# A helical minibinder against a LysM domain-containing protein

A tryptophan lies amid the strands of this site, with tyrosines and aliphatic side chains for company and acidic residues around them. The target is a LysM domain-containing protein from Bacillota, possibly one domain of it, and the binder has 76 residues.

Target sequence: MNYHIVKPEDTIYTIAQMYNISIETILKANPEINPNMLTMGQIISIPLAPKEECPPGTFPYMIKKGDTLYLIARKNHIPLSLLIRSNPNVNPNNLTVGDVLCIPKYWDDYKSELYKITFKYPSSWEKVEENYYEGATGYFIVSVINSDLPTDEICKEEAYQNLNPYGLDPNIRNIKIGNQEGCLIMPSKDQSKEMDNQAALIVKYPKPININEIEYNHLIIWAEKNHIQGIKNTLRFI

Starting binder: SKEEILEAIEKRLKDVVDELAELMSEEELSKEALKLGAELQEENPEITFRQLFPVLVRVFRHVREVSRERERRRAQ

The predicted pose of the binder on its target:
Amino acid sequence: MNYHIVKPEDTIYTIAQMYNISIETILKANPEINPNMLTMGQIISIPLAPKEECPPGTFPYMIKKGDTLYLIARKNHIPLSLLIRSNPNVNPNNLTVGDVLCIPKYWDDYKSELYKITFKYPSSWEKVEENYYEGATGYFIVSVINSDLPTDEICKEEAYQNLNPYGLDPNIRNIKIGNQEGCLIMPSKDQSKEMDNQAALIVKYPKPININEIEYNHLIIWAEKNHIQGIKNTLRFI
Amino acid sequence: SKEEILEAIEKRLKDVVDELAELMSEEELSKEALKLGAELQEENPEITFRQLFPVLVRVFRHVREVSRERERRRAQ
Repeated sequence: MNYHIVKPEDTIYTIAQMYNISIETILKANPEINPNMLTMGQIISIPLAPKEECPPGTFPYMIKKGDTLYLIARKNHIPLSLLIRSNPNVNPNNLTVGDVLCIPKYWDDYKSELYKITFKYPSSWEKVEENYYEGATGYFIVSVINSDLPTDEICKEEAYQNLNPYGLDPNIRNIKIGNQEGCLIMPSKDQSKEMDNQAALIVKYPKPININEIEYNHLIIWAEKNHIQGIKNTLRFI
Repeated sequence: SKEEILEAIEKRLKDVVDELAELMSEEELSKEALKLGAELQEENPEITFRQLFPVLVRVFRHVREVSRERERRRAQ
């Protein structure tokens, strides 16, 4: 709940427009005011519209009686500092029941001595195999590439792989992880639903790795397209 | 184990691709590999399509490699 101090030239219409709410909503929150007789200095209660959506990477939670940010963070297994940073418009010392809190998806560490990498992934995803994790919101699959082609050609071959796993017009974005070149491949809208929103991240290893006596020079991670950016941003070679 | 099954599937698919490399285009080889991969997955129901997917990608890269080698030989 916000408060507005009536200024000269304010009308109920200009106040409603200022806060992007209906006049009816203001009047419902202020049953004793006369909308035609606002006086300078009068305090008008402004109900905040619920956030219509939380930013990508967060989900909405309605604050309940007795909640604190500490208890919410603990219940959701996230650091309190992350919850505070994710909700800059929320007063951590005075929560308003019924307001919407945007809870960040908490990321767990994936570490593989075999693939010589670490990255973060959503904590709600469960291990299926050493290289494959999956949950209700997405998945990742780790693998490797042995190729003599330059990195940009490897990326093009994956993006335009036979049978069009990324659709007919995938987006290939060149990236760097540290000093290592790579790409992010995002599917076009025509991608088959059987591909489960697959995107790909390809990065050249700083040193080729050996798996079962075969040398591999590039990492590849397939992941659900809305989560692959978080994986890319946290990927490190070990 | 699942890993052993996946390795066997990959070997089988690559062997078939090698056998057909002189007879089929790159696109035809890819379709044949996918068809056989689906059949092998049905015979091994403990393997999901998601687990098979990295195998299929490696096989498709192999298809491209053998198709390029065939074209180089025929161009000489």

Every structure and outcome here is a model's prediction, with no experiment behind it. Initially, the binder's third helix covers that tryptophan, Trp222, while its second meets the target loop carrying Asn162 and Leu163. Mutated residues always belong to the binder, and residues numbered above 100 to the target. Each variant is built on the current lead, the best design so far.

## 1. Arg61 to His, Arg68 to Leu

Predicted binding weakens relative to the starting design. Both arginines, on helix 3, form salt bridges: Arg61 with Glu158 and Arg68 with Glu157. Arg61 also lies against Ile145. The variant has no reliable placement, plausibly because two positive charges disappear opposite an acidic helix.

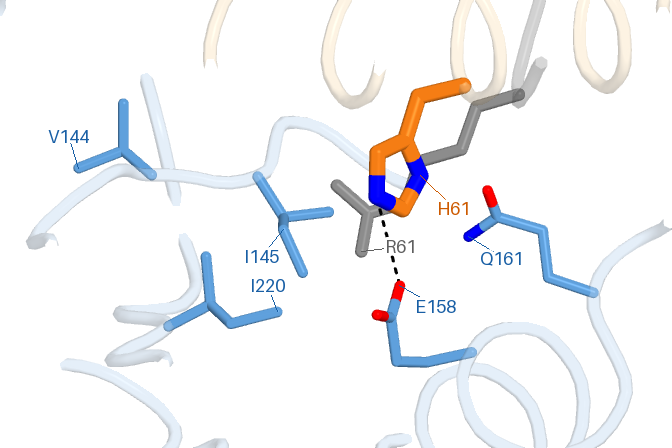
Arg61 to His near the target's Ile145 and Glu158, with the old side chain gray, the new one orange and target residues blue. Throughout, dashed lines are the polar contacts of just the one model drawn; only those that persist from model to model count as bonds in the text.

## 2. Arg50 to Met, Arg61 to Ile

This pair underperforms the current lead in the prediction. Arg50, early in helix 3, rests against Tyr132 and Tyr139, hydrogen-bonds to the latter and pairs with Asp196. Neither replacement can form a salt bridge, and the complex becomes uncertain, though either mutation could be responsible.

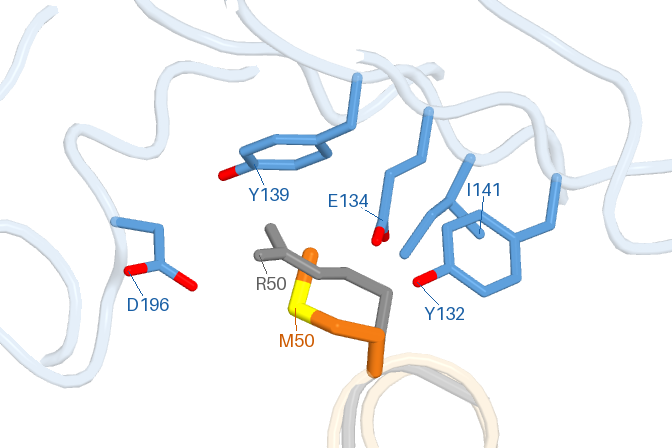
Arg50 to Met, overlaid on the earlier pose, near the target's Tyr132, Tyr139 and Asp196.

## 3. Gln51 to Trp, Phe53 to Thr

Affinity is estimated to be lower than the current lead's. Gln51 hydrogen-bonds to Glu129 and touches Tyr132, while Phe53 sits against Met195, Gln198 and Trp222. No convincing binding mode emerges. Tryptophan may crowd the first position, or threonine may leave the second underfilled.

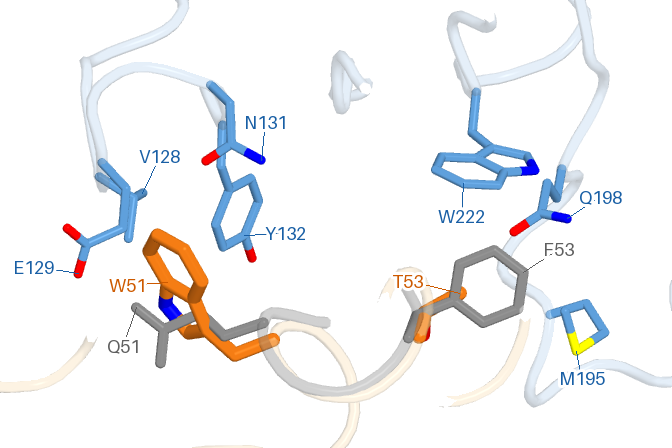
Gln51 to Trp and Phe53 to Thr, overlaid on the earlier pose, near the target's Glu129, Tyr132 and Trp222.

## 4. Ser30 to Ala, Lys35 to Arg

These helix 2 mutations likely favor complex formation, and the variant becomes the current lead. Ala30 gives up serine's hydrogen bond to Asn162 but touches both Asn162 and Leu163, so a small nonpolar group may suit this loop. Position 35 makes no persistent contact either way, though its contribution cannot be excluded. Elsewhere, an unfavorable approach of Glu3 to Glu129 disappears, as does Arg50's hydrogen bond to Tyr139.

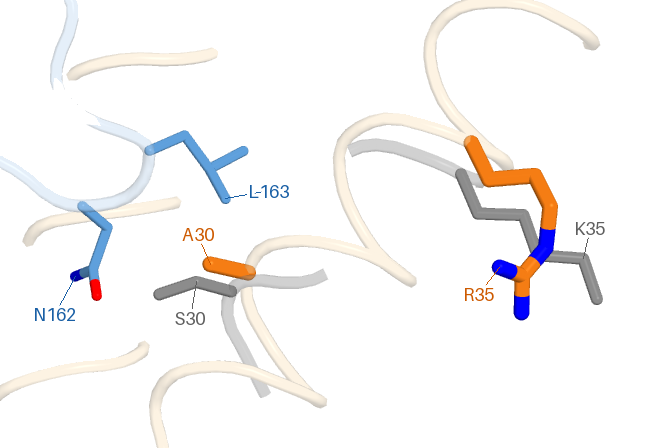
Ser30 to Ala and Lys35 to Arg, with the target's Asn162 and Leu163.

## 5. Ala30 to Glu, Arg61 to Gln

Predicted binding is essentially unchanged, so the current lead stays. Glu30 only grazes Asn162, while Gln61 preserves the contact with Ile145; Arg61 has no steady salt bridge to lose in this lead. Phe53 gains Leu163 and Pro165 and Arg58 bonds to Ser143, perhaps offsetting contacts that Glu26, Lys31 and Phe60 lose along the loop.

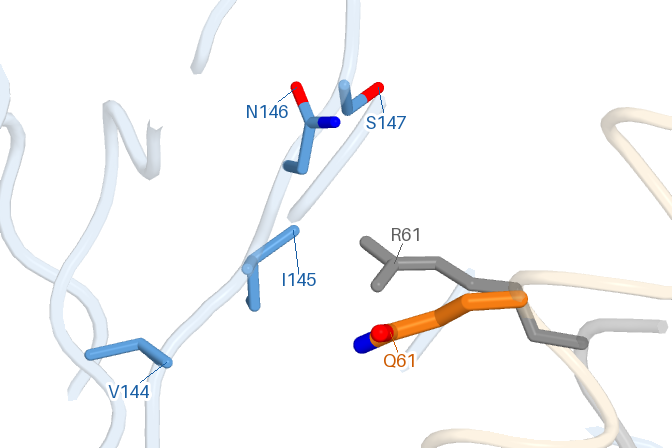
Arg61 to Gln beside the target's Val144, Ile145 and Asn146.

## 6. Arg50 to Ile, Phe53 to Leu

The variant falls far below the current lead in the prediction, with no dependable pose. Isoleucine cannot replace Arg50's bridge to Asp196, and leucine offers less surface than Phe53 presents to Ile141, Gln198 and Trp222. Hydrophobicity alone appears insufficient for this pair.

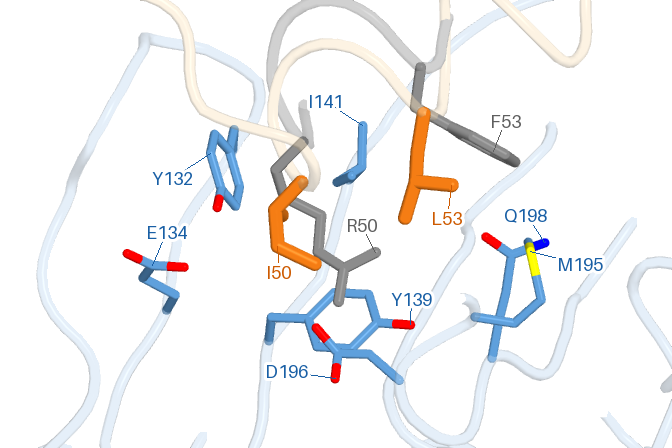
Arg50 to Ile and Phe53 to Leu among the target's Tyr132, Ile141, Asp196 and Gln198.

## 7. Arg50 to Met, Phe53 to Arg

Estimated affinity is much lower than the current lead's. The charge facing Asp196 is removed, and another replaces the ring against Ile141 and Trp222, where burying it would probably be costly. The model cannot place this binder with confidence.

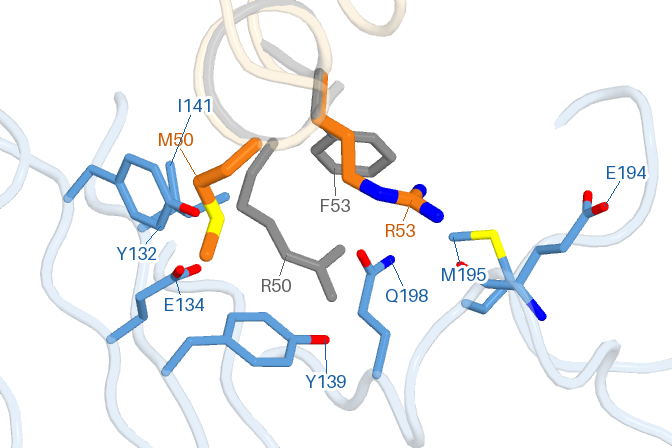
Arg50 to Met and Phe53 to Arg, overlaid on the earlier pose, near the target's Tyr139, Ile141 and Met195.

## 8. Val57 to Met

This mutation likely promotes complex formation and is carried forward. Valine, in the middle of helix 3, touches only Trp222, whereas methionine also reaches Gln161 and Pro165. The gain belongs to this one mutation, although it need not come from the added reach: methionine also suits a helix better than β-branched valine does.

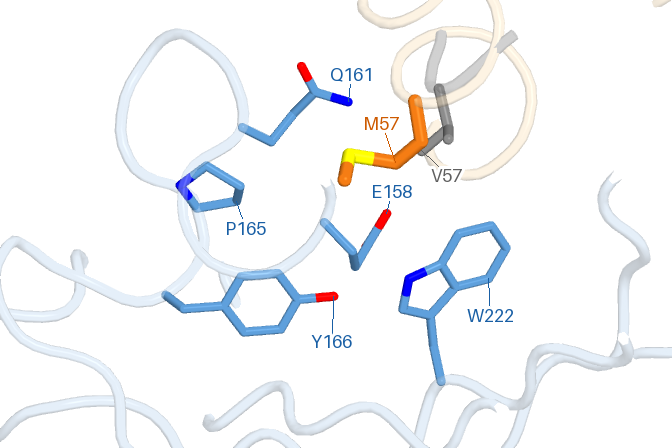
Val57 to Met beside the target's Gln161, Pro165 and Trp222.

## 9. Glu26 to Leu, Phe49 to Gln

Predicted binding weakens sharply, and no clear pose remains. Glu26, on helix 2, hydrogen-bonds to Asn162, which leucine's side chain cannot do. Phe49 merely brushes Glu194, but its ring might support the binder's own fold. The two effects cannot be separated here.

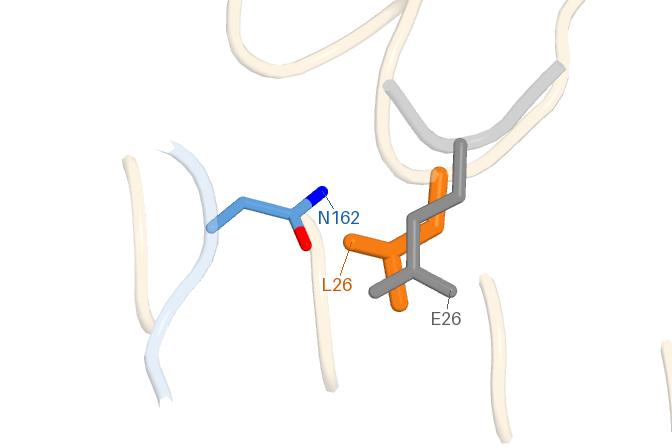
Glu26 to Leu beside the target's Asn162.

## 10. Lys2 to Glu, Arg50 to Leu

This pair trails the current lead by a wide predicted margin. Leu50 still meets Tyr132 and Tyr139 but loses arginine's salt bridges to Glu134 and Asp196. On helix 1, Glu2 puts a negative charge near Glu129, which lysine hardly touched. Both changes look electrostatically unfavorable, and a new contact between Phe49 and Met195 does not compensate.

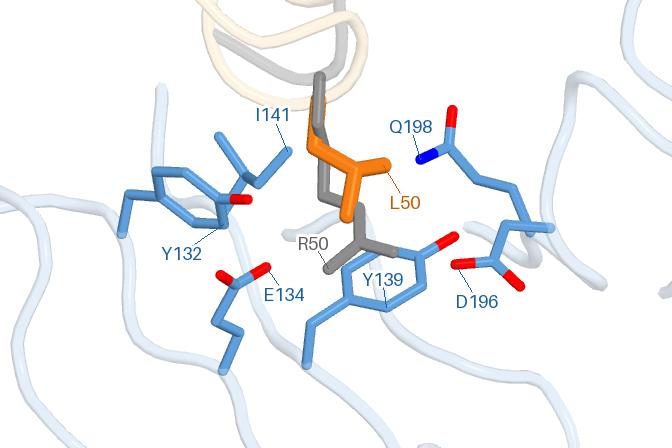
Arg50 to Leu among the target's Tyr132, Glu134, Tyr139 and Asp196.

## 11. Ala30 to Trp, Arg61 to Lys

Affinity is estimated to be far below the current lead's, and the binder's position is unresolved. Tryptophan may be too bulky where Ala30 meets Asn162 and Leu163. Lysine keeps the charge that Arg61 offers Glu158, and glutamine was tolerated there in variant 5, so position 30 is the likelier cause.

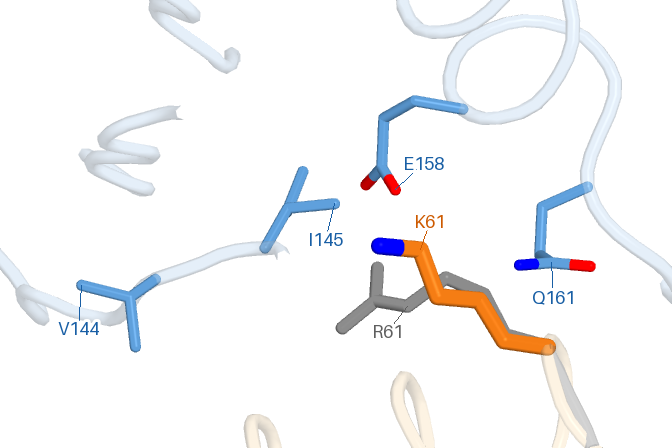
Arg61 to Lys, overlaid on the earlier pose, near the target's Ile145 and Glu158.

## 12. Arg74 to Glu

This charge reversal likely leaves complex formation unaffected and is not kept. Neither side chain, at the end of helix 3, engages the target steadily. Arg50's bridge to Glu134 lapses without evident cost.

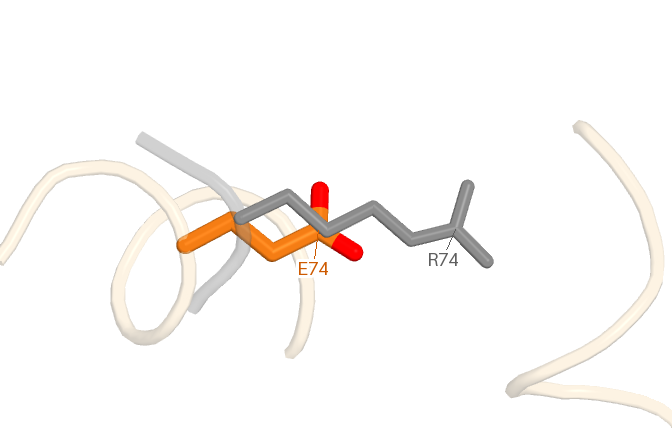
Arg74 to Glu, with no target residue close enough to draw.

## 13. Met57 to Ala, Glu65 to Gln

Predicted binding improves, making this the current lead. Ala57 keeps Trp222 but releases Gln161 and Pro165. Phe53 now reaches Gln161 and Phe49 meets Met195, while Glu26 and Ala30 leave Asn162 and Glu3 again approaches Glu129.

Methionine's extra contacts are apparently dispensable; what it shares with alanine is a nonpolar, helix-favoring character. Position 65 has no lasting target contact, but removing its negative charge could also help near this acidic surface.

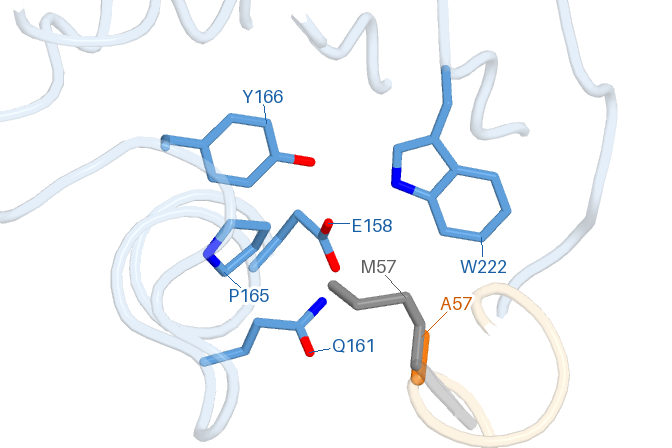
Met57 to Ala beside the target's Gln161, Pro165 and Trp222.

## 14. Glu26 to Leu, Phe60 to Leu

The variant outperforms the current lead in the prediction and replaces it. Leu60, on helix 3, meets Asn162 and Leu163 just as phenylalanine did, and position 26 is off the interface before and after. Ala30 regains Asn162, while Phe53 loses Gln161 and Arg64 its bridge to Glu157. These contacts do not readily explain the gain. Leu26's acceptability here casts suspicion on Gln49 in variant 9, although Glu26 still had a hydrogen bond to lose then.

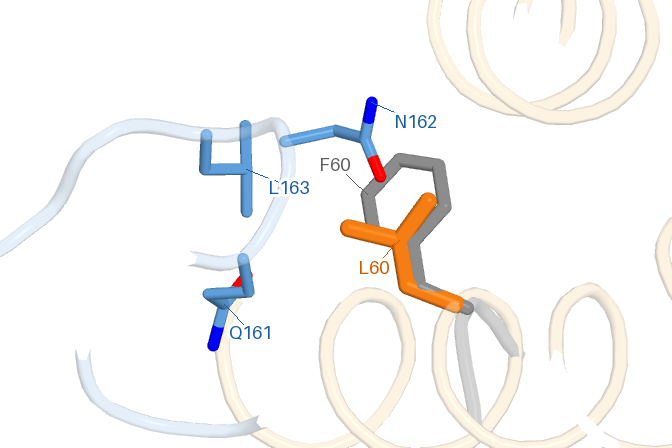
Phe60 to Leu beside the target's Gln161, Asn162 and Leu163.

## 15. Arg70 to Lys

Estimated affinity stays close to the current lead's, and the mutation is dropped. It conserves charge late in helix 3, where neither residue holds on to the target.

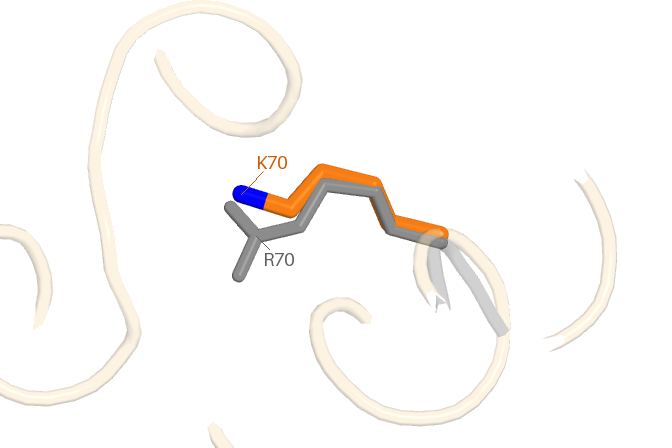
Arg70 to Lys, with no target residue in drawing range.

## 16. Leu23 to Glu

Complex formation is likely unaffected, so the current lead stands. This helix 1 position makes no sustained target contact as either leucine or glutamate.

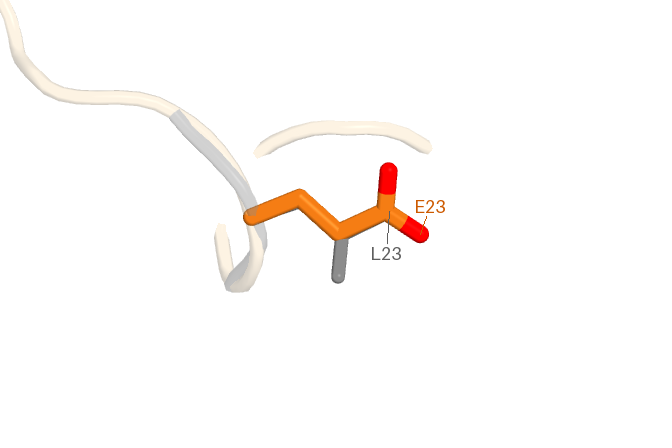
Leu23 to Glu, with no target residue near enough to show.

## The resulting design

Variant 14 is the best overall, predicted to bind far better than the start and with a confidently modelled interface. It carries Glu26 to Leu, Ser30 to Ala, Lys35 to Arg, Val57 to Ala, Phe60 to Leu and Glu65 to Gln.

Final binder: SKEEILEAIEKRLKDVVDELAELMSLEELAKEALRLGAELQEENPEITFRQLFPVLARVLRHVRQVSRERERRRAQ

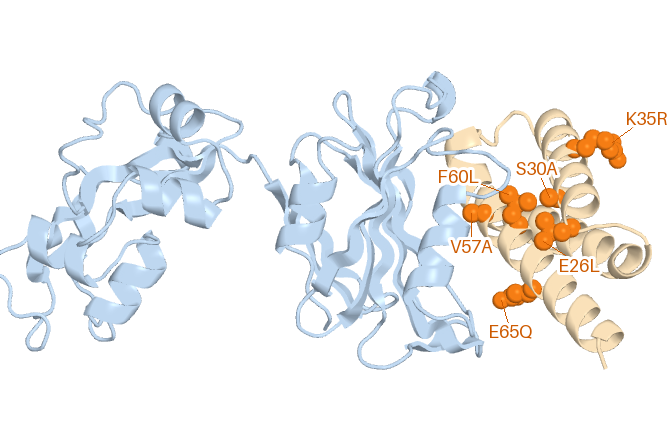
The whole final complex, with the target pale blue, the binder pale orange and side chains that differ from the start as orange spheres.

## What this target wants

The predictions favor a nonpolar center flanked by arginines. Phe53 spans Leu163, Pro165, Met195, Gln198 and Trp222, supported by Pro54 and Ala57 on the tryptophan and Phe49 on Met195. Arg50 lies against Tyr132, Tyr139 and Ile141 while pairing with Asp196. Every variant replacing Arg50 or Phe53 fares worse, though each carries a second mutation.

Around the Asn162 and Leu163 loop, the predictions favor small or aliphatic side chains: Ala30, Leu34, Leu56 and Leu60. Position 57 appears to prefer an uncharged helix former to valine. Arg61 and Arg68 pair with Glu158 and Glu157, although glutamine can serve at 61.

The changes to avoid, by these predictions, are stripping positive charge from position 50 or from 61 and 68 together, losing the ring at 53, and probably placing great bulk at 30 or an acid near Glu129.